A binder for this site on a YdhG-like domain-containing protein from Campylobacterota has a mixed surface to cover. Its helices and loops place hydrophobic side chains, which favor burial, right beside acidic ones, which are costly to take out of water unless they find a polar partner.

Target sequence: MQFDKDMNSNQAELFLEVRDFIILQIEKQGLHVKEKFSENITSYFSEEYQSGFCYLITKDDYVHIGWFRGAKFYDKIDLLFGKGKTIRGQKVTILDEIQKEAISFYIKQTEILLIENDKIQKTKQLLKGK

Starting binder, a 121-residue nanobody: QVQLVESGGGLVQAGGSLRLSCAASGFIFSDYYMWWYRQAPGKEREWVAAINRSGSSTWYADSVKGRFTISRDNAKNTVYLQMNSLKPEDTAVYYCNVKIKLTRTLVKPYWGQGTQVTVSA

All structures and outcomes here come from computation, and no affinity has been measured. Residues are numbered sequentially along each chain, without an antibody numbering scheme.

At the start, the binder's Y33, W35 and W59 cover a helical stretch of the target between M7 and D20, while its framework residues Y37 and W47 meet the target around M7 and N8. The binder's R53 forms a salt bridge with target E17, and its K101 hydrogen-bonds to the backbone of target T93. Each mutant alters the binder and is compared with the best design so far, initially this one.

## Mutant 1: R104→F

R104→F is predicted to destabilize the complex severely. In CDR3, the arginine only grazes target T93, I94 and D96, whereas phenylalanine rests against I94. A rigid, nonpolar ring may be a poor neighbor for the acidic D96, but the contacts do not explain so large a loss.

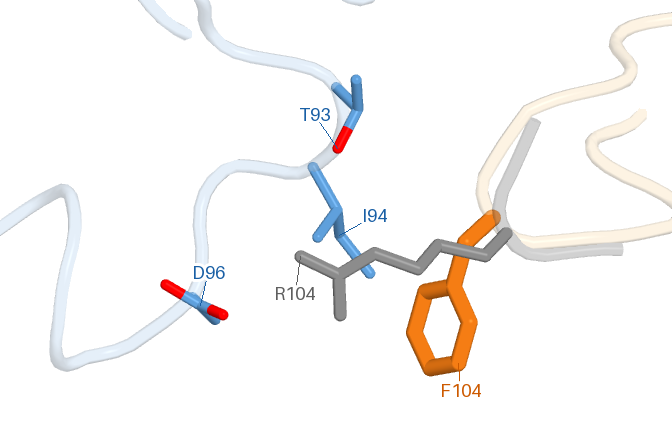
R104→F near target T93, I94 and D96, with the old side chain gray, the new one orange and target residues blue. Only one of the repeated predictions is pictured each time, with dashes for its possible hydrogen bonds; the text goes by what most predictions agree on, which may be fewer bonds.

## Mutant 2: W59→M

W59→M is predicted to be harmless, though no gain. The CDR2 tryptophan lies against target L16 and D20; methionine keeps L16 and otherwise reaches F3 and R19. A flexible hydrophobic chain can apparently do this job as well as a ring. The tryptophan stays.

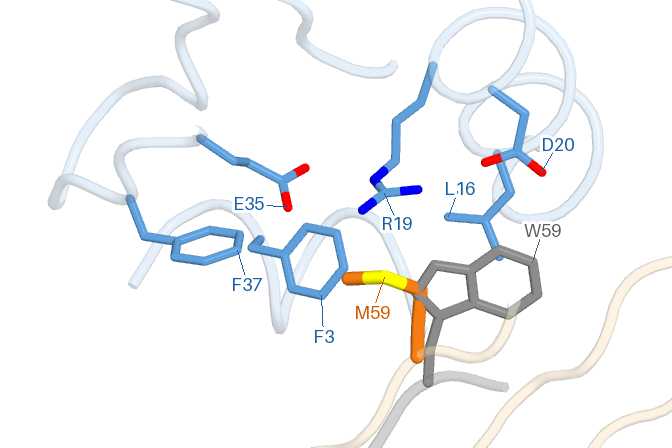
W59→M with target F3, L16, R19, D20, E35 and F37.

## Mutant 3: R104→H and P109→A

With R104→H and P109→A together, the modelled interface deteriorates sharply. Histidine hydrogen-bonds to target T93 and leans on I94, while alanine gives up the proline's faint touch on target N10. Proline also restrains the backbone, so CDR3 may loosen, but the two effects cannot be separated.

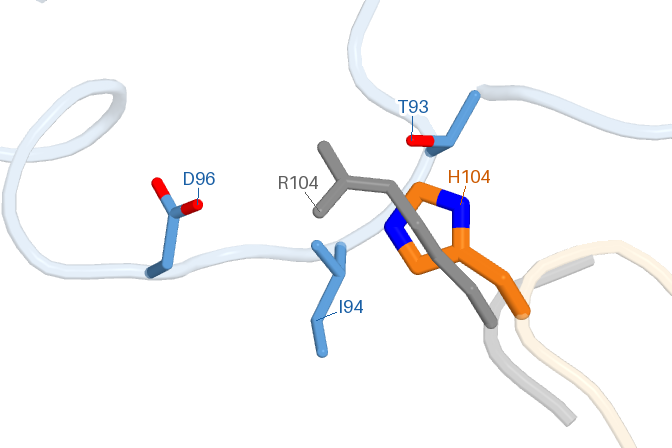
R104→H with target T93, I94 and D96.

## Mutant 4: Y33→H

Y33→H scores below the best design so far. The CDR1 tyrosine spans target E13, L16 and E17. Histidine retains L16 and hydrogen-bonds to E13, but misses E17. Other contacts appear, including binder W47 with target D4 and binder K99 with target E13, without making up the difference. The smaller ring probably covers the helix less well.

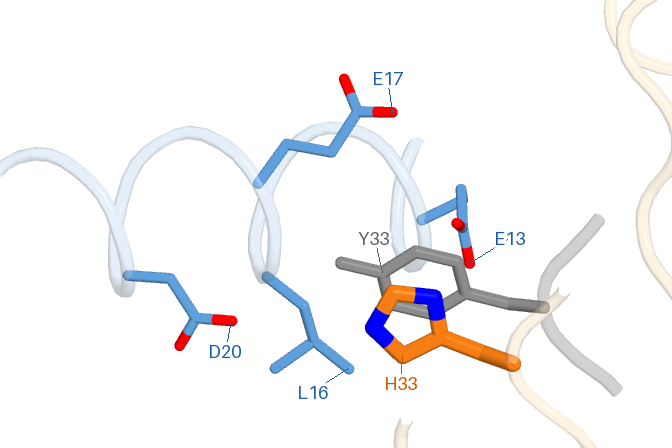
Y33→H with target E13, L16, E17 and D20.

## Mutant 5: Y32→F

Y32→F is expected neither to help nor to hurt. This CDR1 tyrosine just brushes target E13, and phenylalanine makes no lasting contact. The hydroxyl seems to contribute little here, and the change is not kept.

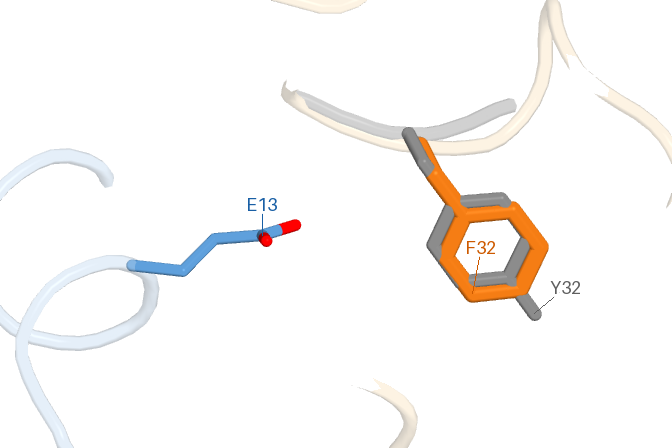
Y32→F beside target E13.

## Mutant 6: Y33→F

Y33→F is predicted to be harmful. The ring still meets target E13 and E17 but leaves L16. Binder W35 also loses target M7, and binder W47 loses its backbone hydrogen bond to target N8, although binder W59 and K99 gain contacts with target D20 and A12, respectively. The hydroxyl may help seat the ring among the acids, and with it the neighboring aromatics.

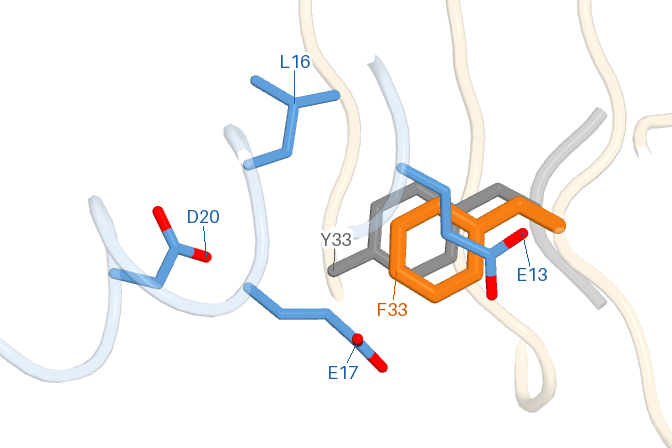
Y33→F with target E13, L16, E17 and D20.

## Mutant 7: R53→P and P109→I

The pair R53→P and P109→I is expected to hurt. The CDR2 salt bridge to target E17 disappears, as does the light CDR3 contact with target N10. Nearby, binder Y33 trades target E17 for a hydrogen bond to D20, and binder Y37 draws away from target N8. Adding one proline and removing another could reshape both loops, so the lost bridge need not be the cause.

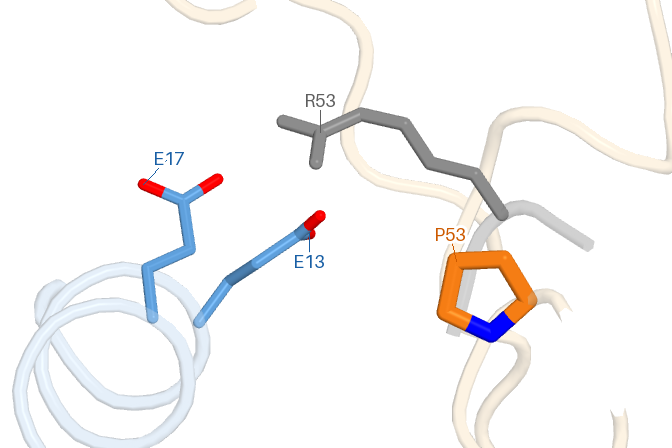
R53→P with target E13 and E17.

## Mutant 8: Y32→D

Y32→D is predicted to destabilize the complex. Where tyrosine skimmed target E13, aspartate sets one negative charge near another. Repulsion is the likely cost, and a new contact between binder W59 and target F3 does not offset it.

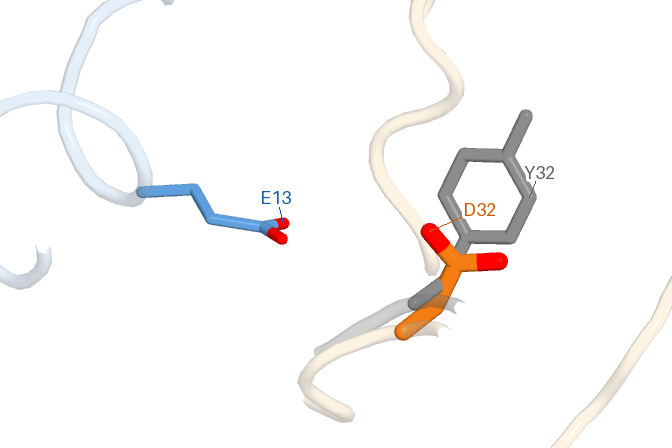
Y32→D beside target E13.

## Mutant 9: W35→Y and R104→V

Combining W35→Y with R104→V scores far below the best design so far. The CDR1 tryptophan covers target M7, A12, E13 and L16. Tyrosine keeps M7 and E13 and hydrogen-bonds to the E13 backbone, but releases A12 and L16. Valine makes no stable contact, and binder W47 loses its backbone bond to target N8. Reduced hydrophobic coverage is a plausible cause, though either change could be responsible.

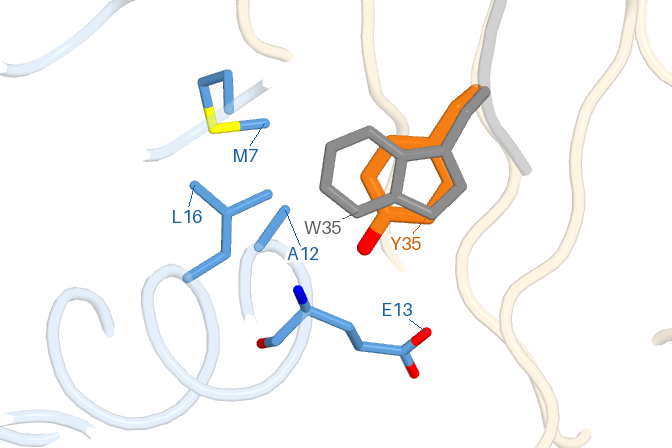
W35→Y with target M7, A12, E13 and L16.

## Mutant 10: Y32→T

With Y32→T, the modelled interface improves. Threonine touches target E13 as lightly as tyrosine did, so its direct contacts do not explain the gain. A small, uncharged side chain may let CDR1 settle differently, without the repulsion that aspartate brings. T32 is carried forward in the new best design so far.

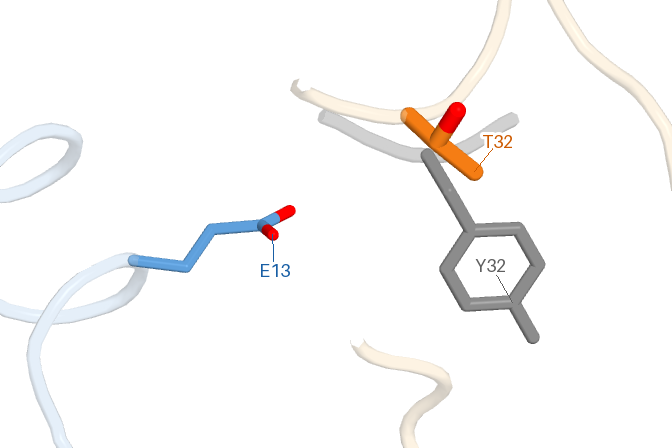
Y32→T beside target E13.

## Mutant 11: R53→L

R53→L scores about level with the best design so far. Leucine gives up the salt bridge to target E17 and finds no replacement. A salt bridge exposed to water often yields little net benefit, which may be the case here. This also suggests that the losses in mutant 7 came from the proline changes more than from the missing charge. R53 is retained.

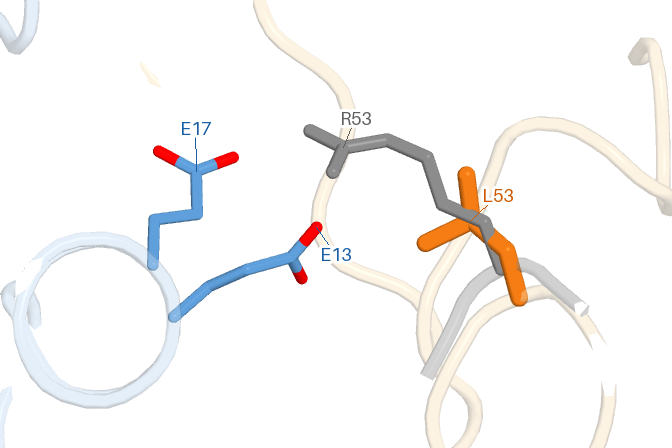
R53→L with target E13 and E17.

## Mutant 12: Y33→N

Y33→N is expected to hurt. In the T32 design, the tyrosine lies across target E13, L16 and E17 and also hydrogen-bonds to D20. Asparagine offers only a hydrogen bond to E13, and the binder adopts a different pose. As with histidine, a polar contact seems a poor substitute for the tyrosine's breadth.

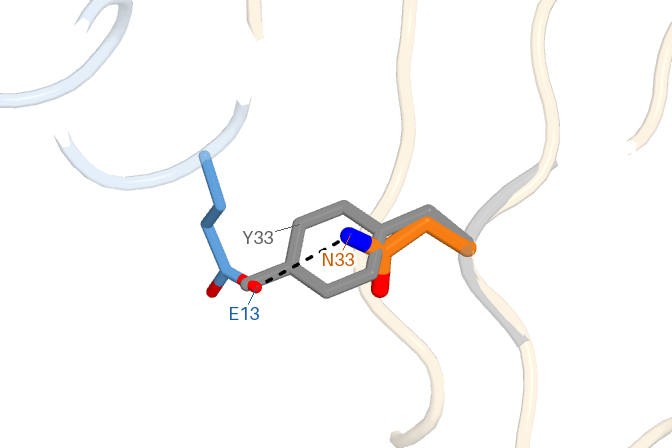
Y33→N beside target E13, with the old binder laid onto the new pose.

## Mutant 13: N52→W and R104→H

Together, N52→W and R104→H are predicted to be very harmful. In CDR2, tryptophan replaces an asparagine with no regular contact, yet only grazes target E17. Binder R104, which in the best design so far rests on target I94 and pairs with D96, gives way to a histidine that holds neither. Binder W47 again loses its backbone bond to target N8. Both mutants containing H104 fare badly, but each carries a second change, so the blame remains uncertain.

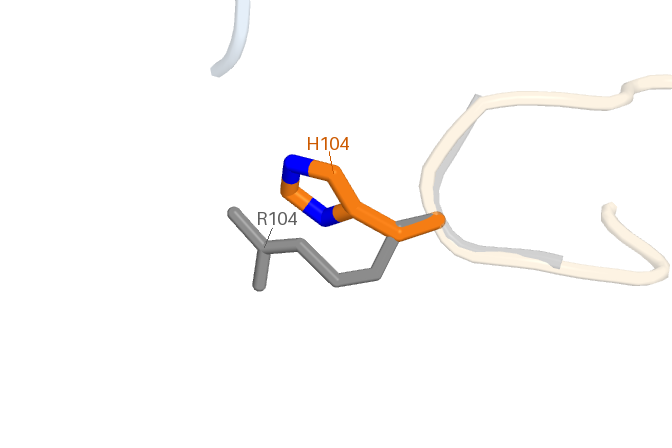
R104→H with the old binder laid onto the new pose and no target residue near enough to be drawn.

## Mutant 14: K101→R

K101→R is predicted to stabilize the complex. In the T32 design, this CDR3 lysine no longer holds the target consistently. Arginine restores the hydrogen bond to the backbone of target T93 and lies against I94, which binder R104 now leaves. The charge is the same, so the benefit probably comes from arginine's longer reach and its flat group of hydrogen-bond donors. R101 joins T32 in the best design so far.

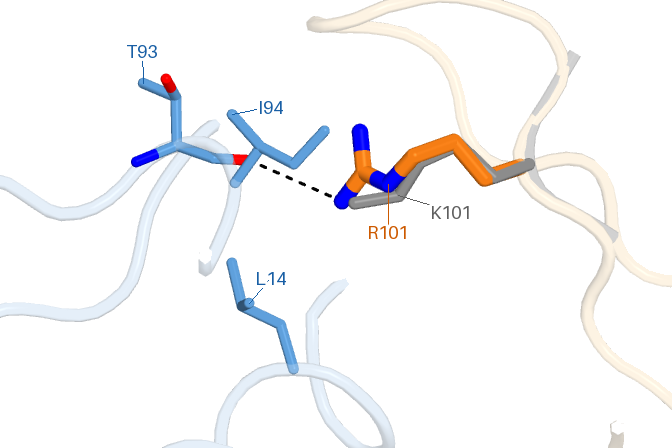
K101→R with target L14, T93 and I94.

## Mutant 15: Y33→F and R101→N

The modelled interface deteriorates greatly with Y33→F and R101→N. Phenylalanine again loses target L16, and binder W35 again loses target M7. The short asparagine reaches neither T93 nor I94 on the target. Y33→F was already unfavorable alone, and releasing the target's loop probably adds to the damage.

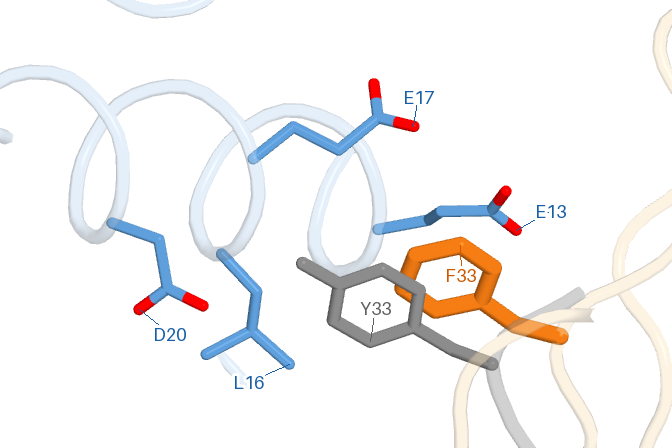
Y33→F with target E13, L16, E17 and D20.

## Mutant 16: R104→S

R104→S is predicted to leave stability essentially unchanged. Serine drops the salt bridge to target D96 and only skims T93 and I94. With binder R101 holding this loop, the bridge appears dispensable. The earlier losses involving position 104 may reflect awkward ring or branched shapes, the accompanying changes, or the absence of R101. R104 stays.

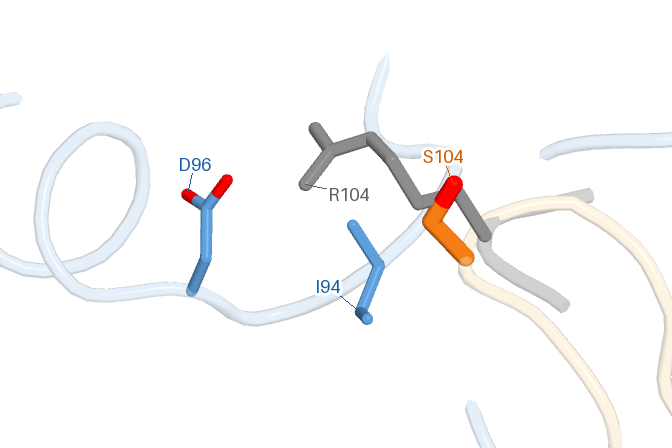
R104→S with target I94 and D96.

## Mutant 17: S57→K and T58→I

S57→K with T58→I scores above the best design so far. Neither original CDR2 residue has a persistent target contact. Lysine now lies along target D20 and forms a salt bridge with it, while isoleucine stays clear of the target. Binder W47 gains a hydrogen bond to target D4 and closer contact with D4 and N8, although binder Y33 lets go of target E17. The new charge pair is an appealing explanation, but isoleucine could act through the loop's shape, and neither change is tested alone. Both are carried forward.

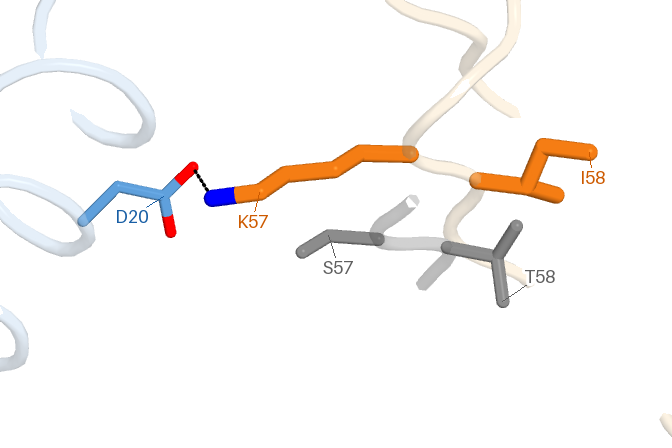
S57→K and T58→I near target D20.

## Mutant 18: Y33→F

In this background, Y33→F is predicted to destabilize the complex strongly. Tyrosine contacts target E13 and L16, whereas phenylalanine keeps only E13. Binder W35 slips off target M7, and binder W47 loses its hold on target D4. The L16 and M7 contacts vanish in every F33 mutant, which suggests that the hydroxyl helps position the whole aromatic cluster.

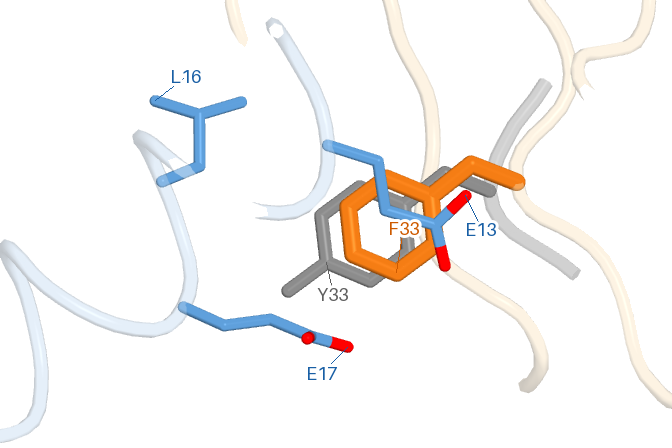
Y33→F with target E13, L16 and E17.

## The resulting design

The best design overall is mutant 17, carrying Y32→T, S57→K, T58→I and K101→R. It scores far above the starting nanobody, and its interface is predicted with confidence.

Final sequence: QVQLVESGGGLVQAGGSLRLSCAASGFIFSDTYMWWYRQAPGKEREWVAAINRSGSKIWYADSVKGRFTISRDNAKNTVYLQMNSLKPEDTAVYYCNVKIRLTRTLVKPYWGQGTQVTVSA

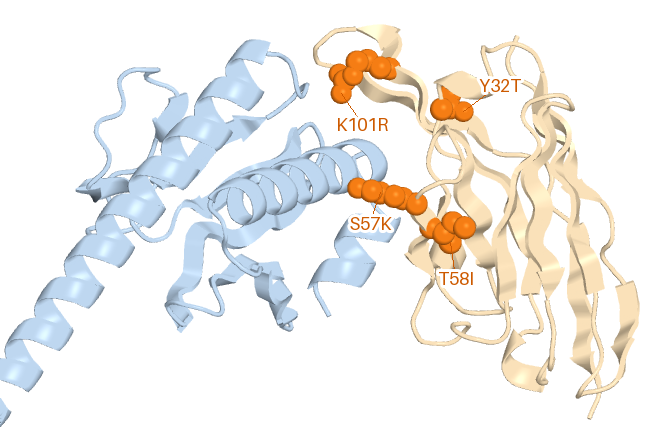
The whole final complex, with the target pale blue, the binder pale orange and side chains that differ from the start as orange spheres.

## What this target wants from a binder

The predictions favor an aromatic core over the target's F3, M7, A12, E13 and L16, supplied by the binder's Y33, W35, W47 and W59, with Y37 bonding to the target backbone at M7. Position 33 is best left as tyrosine, since histidine, asparagine and phenylalanine all score lower. Position 59 accepts methionine. The case for tryptophan at 35 rests on its contacts and one double mutant, and Y37 and W47 are untested.

Around that core, the predictions favor arginine at binder position 101 for the target's T93 backbone and I94, lysine at 57 facing target D20 together with isoleucine at 58, and a small, neutral threonine at 32. Not every target acid needs a partner: the salt bridges from binder R53 and R104 can each be removed with little predicted effect.

They disfavor a negative charge at binder position 32, beside target E13, and phenylalanine at 104. Histidine or valine at 104, tryptophan at 52, proline at 53, asparagine at 101 and replacement of P109 also call for caution, though each appears only in unfavorable double mutants.